Engineer: The target is a HEPN domain-containing protein from Pseudobdellovibrionaceae, possibly just one domain of it: MAKSKMVDLWLKKAGRDLRFSKAAMTLDEQFFDEIVFHCQQSVEKSIKAFLTFHKEPFGKTHDIGELLLSVAKIDPNLAQLLDSSKILSKYAVAIRYPDAQGLDIVIDGETANQSLTLADAVYVELSARIK

The starting minibinder is: DDDDDDDEEIDGMSPSEIRADIEAYAKLVVKAFARADEDDDDDDDDDYEVYRARLDFEMRVRILQKGPSGALNLDILRDILSGFKDIVRELASQ

Here is the predicted structure of the unmutated complex.
Amino acid sequence: MAKSKMVDLWLKKAGRDLRFSKAAMTLDEQFFDEIVFHCQQSVEKSIKAFLTFHKEPFGKTHDIGELLLSVAKIDPNLAQLLDSSKILSKYAVAIRYPDAQGLDIVIDGETANQSLTLADAVYVELSARIK
Amino acid sequence: DDDDDDDEEIDGMSPSEIRADIEAYAKLVVKAFARADEDDDDDDDDDYEVYRARLDFEMRVRILQKGPSGALNLDILRDILSGFKDIVRELASQ
């Protein structure tokens, strides 16, 4: 089935976020917040590509958990497979609100590397299913 | 006849053309942020989209500032320009 221009755009943007994050990881450890945030962006866009491909509506949201509820309407096993990516939305909140210190979240190089691995796996998985 | 894909257009640009466009689009992004700051809409989704764009912009600017021109490869410069164009487009659609 041919992909629409909108599906291609979501995948392209998700790929850009992922590729840029990988490049930034090689440059300087001071970009860990930015890398983790863009990993969340890549996952968000990868899921939106999948939902758009299946013509499943989704609201204005940046939360991976809410998007995965929509994925579950199409393929609940896939939603379960991707469930661990929800942590990236928690990291994105911690990065945006660093003074809201109710959580003991540390964004370091290990967090950034784990986030890259997770975002890459989601991108690859969803790209394979958009065919 | 649709607009060319940003990636395809950028892939055909010389390094000097990319750097010139980076400067031009950085100014457009700054103007877009100034316009967004004057909006008194308290919608949290709109605030998040502006925050997302600011973080993206700041990351790309800091990478440009830290890398001497020989340390930033052409692919990174292309991604920086592509990101600035996306920010301008996203904020213009608000």

Analyst: Every structure and binding outcome here comes from computation, not from experiment.

Engineer: What do I to A at position 63 and I to R at position 80 do to the binder?

Analyst: They give a large predicted loss. Binder I63 in helix 3 rests on target F20, L27 and F31, and I80 in helix 4 also meets F20. The variant has no reliable pose. Removing carbon and adding charge could each disturb this hydrophobic patch.

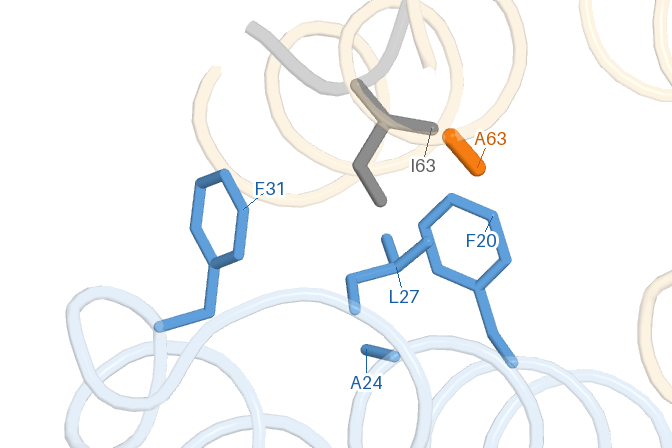
I to A at position 63 near target F20, L27 and F31, with the old side chain gray, the new one orange and target residues blue. Here and below, any dashes link polar atoms that lie close in one sampled model; the text counts only contacts that most of the models share.

Engineer: What about D to Y at position 7, in helix 1?

Analyst: It is predicted to be tolerated, with no real change. Tyrosine keeps the contact with target K12 but gives up the salt bridge to R16, so that bridge seems dispensable.

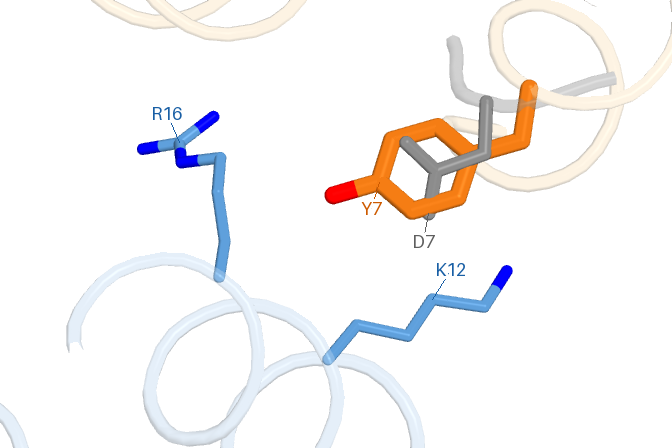
D to Y at position 7, beside target K12 and R16.

Engineer: And M to Q at position 59 with K to E at position 66?

Analyst: Computed binding goes down. In the reference, binder M59 touches target F20, E34 and H38, while K66 lies against F31. With both changed and no dependable pose, the cause stays open.

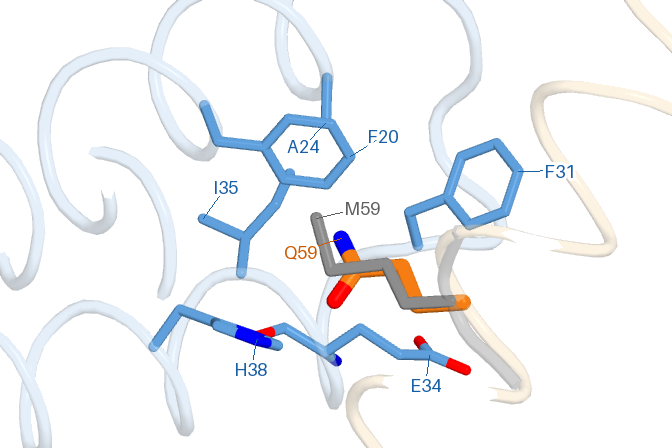
M to Q at position 59, overlaid near target F20, E34 and H38.

Engineer: Suppose we take R to I at position 52 and I to R at position 80.

Analyst: That trial ranks lower, and its placement is uncertain. Binder R52 contacts target F37, hydrogen-bonds to Q41 and pairs with E44. Isoleucine cannot make those polar bonds, though the charge introduced near target F20 could equally be responsible.

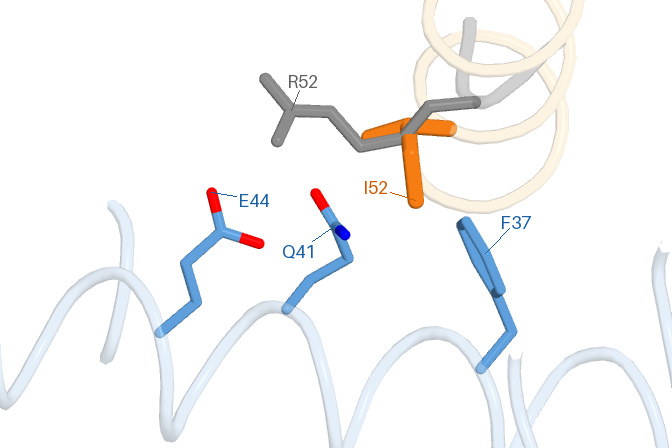
R to I at position 52, overlaid near target F37, Q41 and E44.

Engineer: How do D to E at position 7 and I to V at position 10 fare?

Analyst: The ranking hardly moves. Binder E7 preserves the contacts with target K12 and R16, and neither residue at position 10 steadily touches the target. The pose shifts, and binder S82 loses its hydrogen bond to target R16.

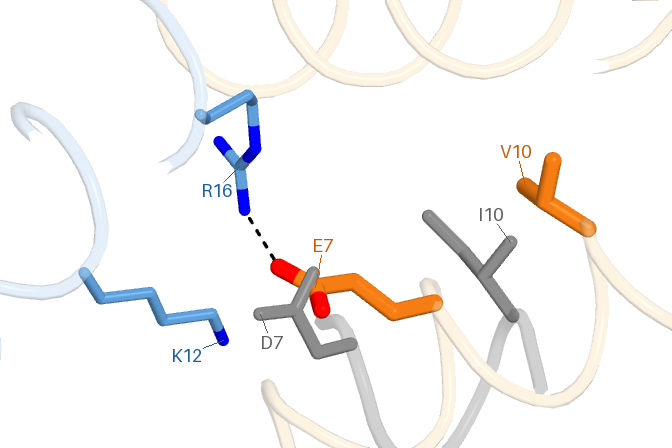
D to E at position 7 and I to V at position 10, with target K12 and R16.

Engineer: What of D to E at position 46 plus R to V at position 60?

Analyst: The pair is computed to be unfavorable, and no clear pose emerges. Binder D46 has no lasting target contact, whereas R60 lies against target F20. That makes the shorter valine the likelier cause, though it isn't isolated.

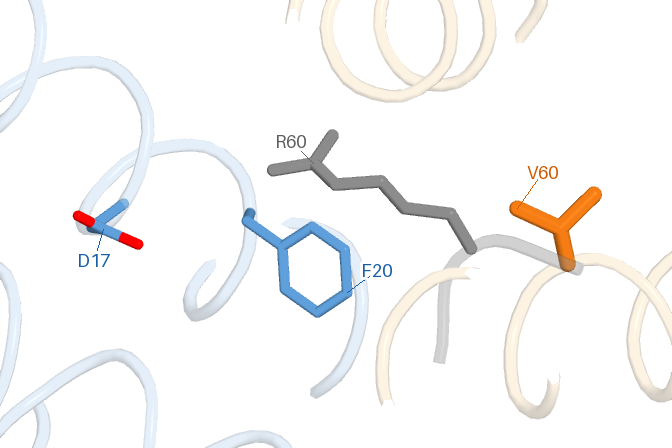
R to V at position 60, beside target D17 and F20.

Engineer: Take M to E at position 59 with R to Q at position 62.

Analyst: That is a predicted loss, without a trustworthy pose. Binder R62 touches target F31 and forms a salt bridge with E34. Removing its charge while adding an acid near E34 plausibly trades attraction for repulsion.

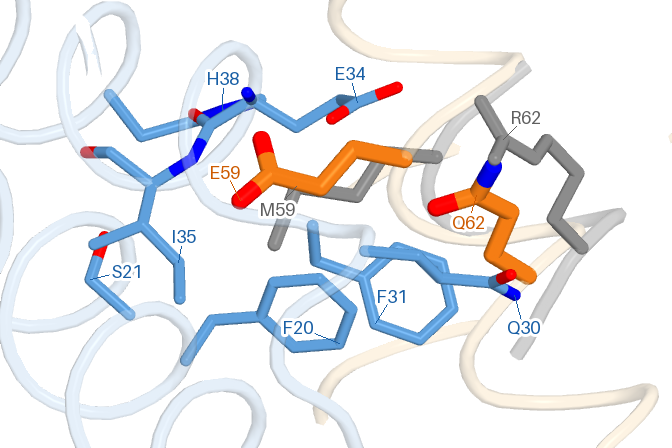
M to E at position 59 and R to Q at position 62, overlaid near target F31, E34 and H38.

Engineer: And L to H at position 55 with R to V at position 60?

Analyst: These are predicted to be damaging. Binder L55 sits against target E34 and F37, where a more polar ring may fit poorly. But the pose is unresolved, and V60 could account for the drop by itself.

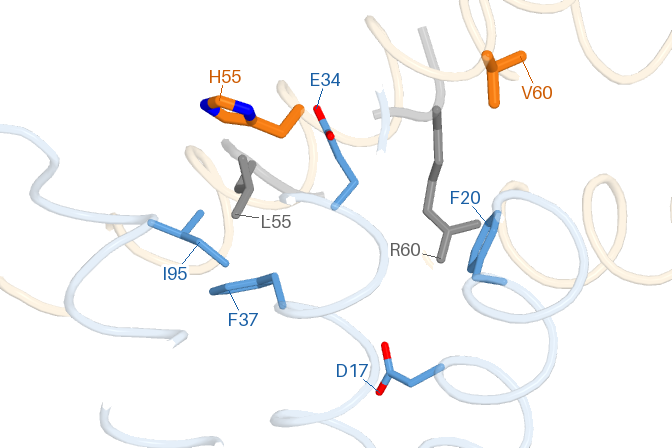
L to H at position 55 and R to V at position 60, with target D17, F20, E34 and F37.

Engineer: What happens with Y to R at position 51 and R to F at position 52?

Analyst: Computed binding stays about level. Binder Y51 rests on target R96, while R51 only grazes I95. Binder F52 trades arginine's polar bonds for packing against target F37, I95 and R96. The pose shifts, breaking the bridge from binder R62 to target E34, so gains and losses may cancel.

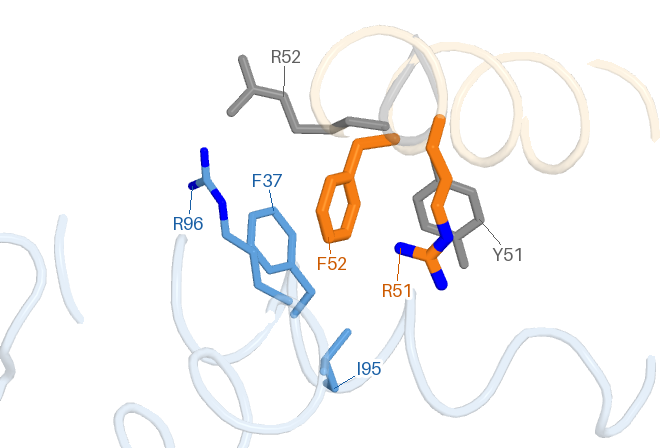
Y to R at position 51 and R to F at position 52, overlaid near target F37, I95 and R96.

Engineer: How about R to L at position 60 alone?

Analyst: It ranks lower, with no reliable pose, and here one mutation is responsible. A hydrophobic side chain near target F20 is evidently not enough. Arginine's reach or charge may matter, since target D17 is nearby.

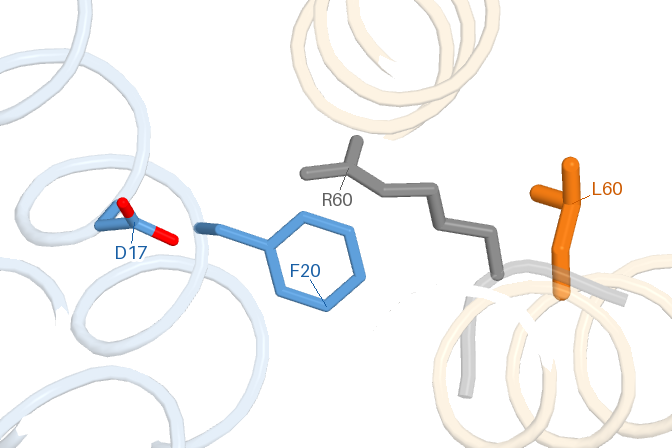
R to L at position 60, beside target D17 and F20.

Engineer: And Y to Q at position 48 with R to F at position 60?

Analyst: Computed binding falls, and the variant cannot be placed with confidence. Binder Y48 contacts target H62 and R96, so losing its ring might matter. Yet every trial replacing R60 has lost ground, which points toward the missing arginine.

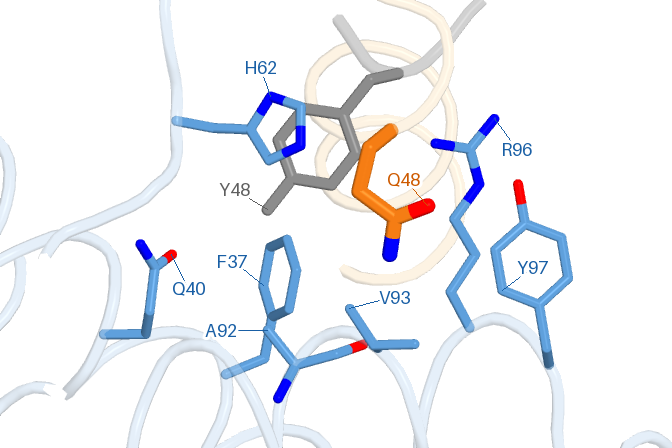
Y to Q at position 48, overlaid near target H62 and R96.

Engineer: What about Y to L at position 48 with I to T at position 63?

Analyst: The predicted loss is large, with no settled pose. The mutations remove the ring beside target H62 and put a hydroxyl by target F20, L27 and F31. Both steep drops so far reduce the hydrophobic bulk at binder position 63, a suggestive but unproven link.

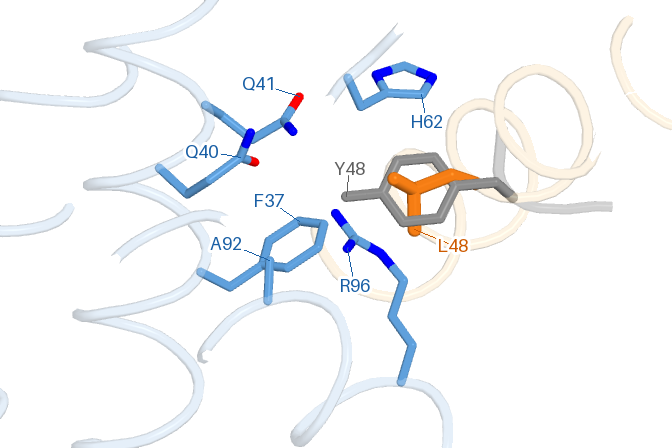
Y to L at position 48, near target H62 and R96.

Engineer: What does R to F at position 52 do by itself?

Analyst: It brings a large predicted gain and becomes the reference. Binder F52 lies against target F37, Q41 and H62, and Y51 picks up target Y97. A flat ring among these aromatic neighbors seems worth more than arginine's bonds to Q41 and E44. The earlier pairing with R51 apparently masked the benefit.

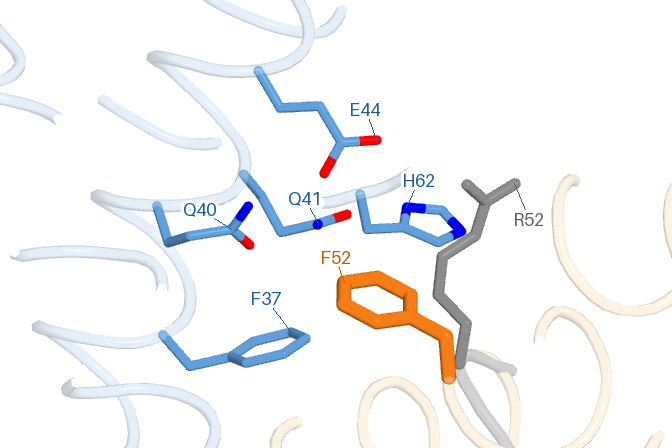
R to F at position 52, overlaid near target F37, Q41, E44 and H62.

Engineer: From there, how do D to E at position 11 and R to W at position 54 compare?

Analyst: They are computed to be neutral, so the reference stands. Binder E11 loses the salt bridges D11 now makes to target K12 and R16, while D7 gains one to K12, suggesting interchangeable partners. Neither residue at position 54 holds a target contact.

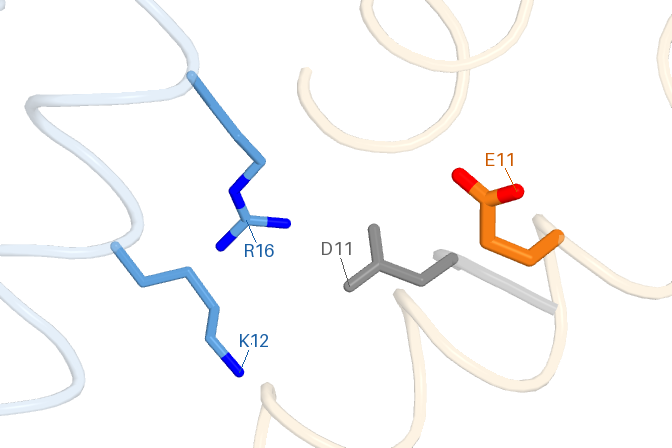
D to E at position 11, beside target K12 and R16.

Engineer: And F to L at position 52?

Analyst: Computed binding goes down sharply. Leucine keeps target H62 and reaches R96, but lets go of F37 and Q41. The site appears to reward the ring's breadth or aromatic character, beyond simple hydrophobicity.

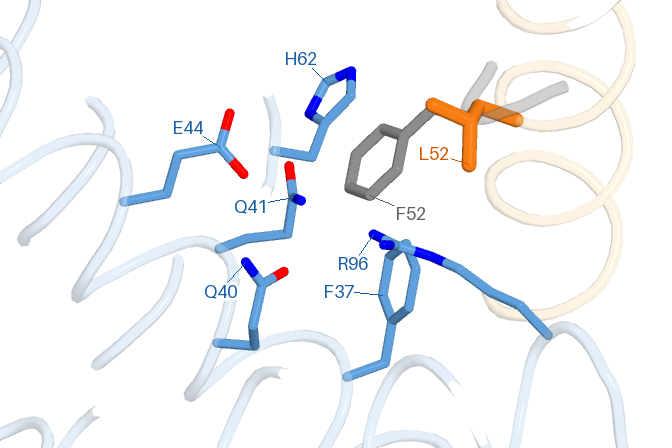
F to L at position 52, among target F37, Q41, H62 and R96.

Engineer: What about Y to Q at position 48 with M to S at position 59?

Analyst: The pair is predicted to be advantageous, and both carry into the new reference. Binder Q48 retains target H62. Binder S59 gives up methionine's current contacts with target F37 and I95, keeps E34 and hydrogen-bonds to H38. A small hydroxyl may suit this spot better than the longer polar residues tried earlier, but the backgrounds differ and neither mutation is isolated.

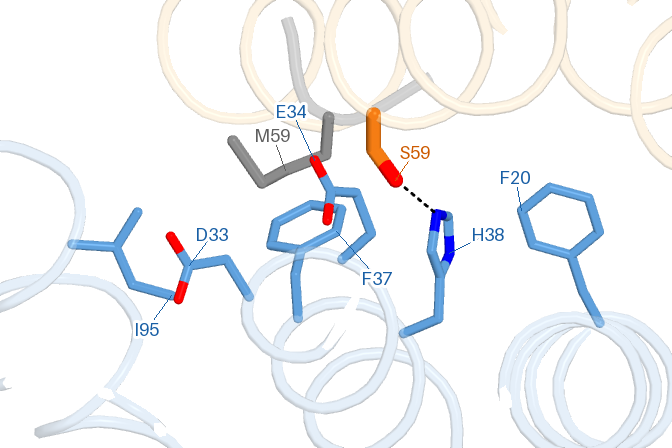
M to S at position 59, near target E34, F37, H38 and I95.

Engineer: And I to V at position 63 with D to L at position 79?

Analyst: That ranks higher, and both are kept. Binder V63 holds target F20 and F31 and adds E34, perhaps retaining enough hydrophobic bulk where alanine and threonine do not. In helix 4, binder L79 exchanges a salt bridge to target R19 for packing against R16, R19 and F20. Leucine may suit the arginines' carbon stems, though the credit cannot be divided.

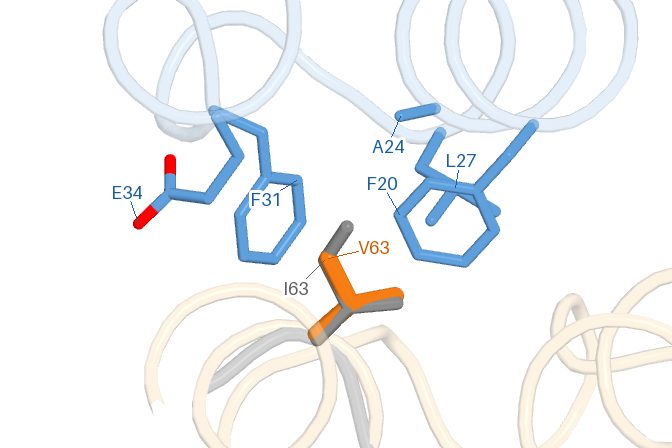
I to V at position 63, near target F20, F31 and E34.

Engineer: Which design is best overall?

Analyst: This one, with Q48, F52, S59, V63 and L79. It ranks far above the start and has a confidently predicted interface: DDDDDDDEEIDGMSPSEIRADIEAYAKLVVKAFARADEDDDDDDDDDQEVYFARLDFESRVRVLQKGPSGALNLDILRLILSGFKDIVRELASQ

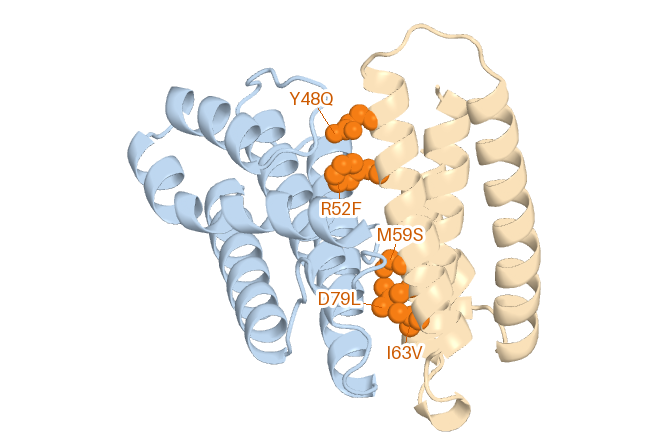
The final complex, with the target pale blue, the binder pale orange and side chains differing from the start as orange spheres.

Engineer: So what does this target want from a binder?

Analyst: The predictions most clearly favor phenylalanine at binder position 52, against target F37 and H62, and arginine at 60, which ends up touching target F20 and H38 and pairing with D17. Replacing either with leucine is computed to be unfavorable.

From combined mutations, they also favor hydrophobic residues at binder positions 63, 79 and 80 around target F20, and serine at 59 beside target H38. Binder Y51 and L55 support the interface at target R96, and R62 pairs with target E34. Acids in helix 1 and binder D86 meet target K12, K13 and R16, though positions 7 and 11 tolerate the changes tried.

More tentatively, the predictions argue against alanine or threonine at binder position 63, arginine at 80, and an acid at 59 beside target E34.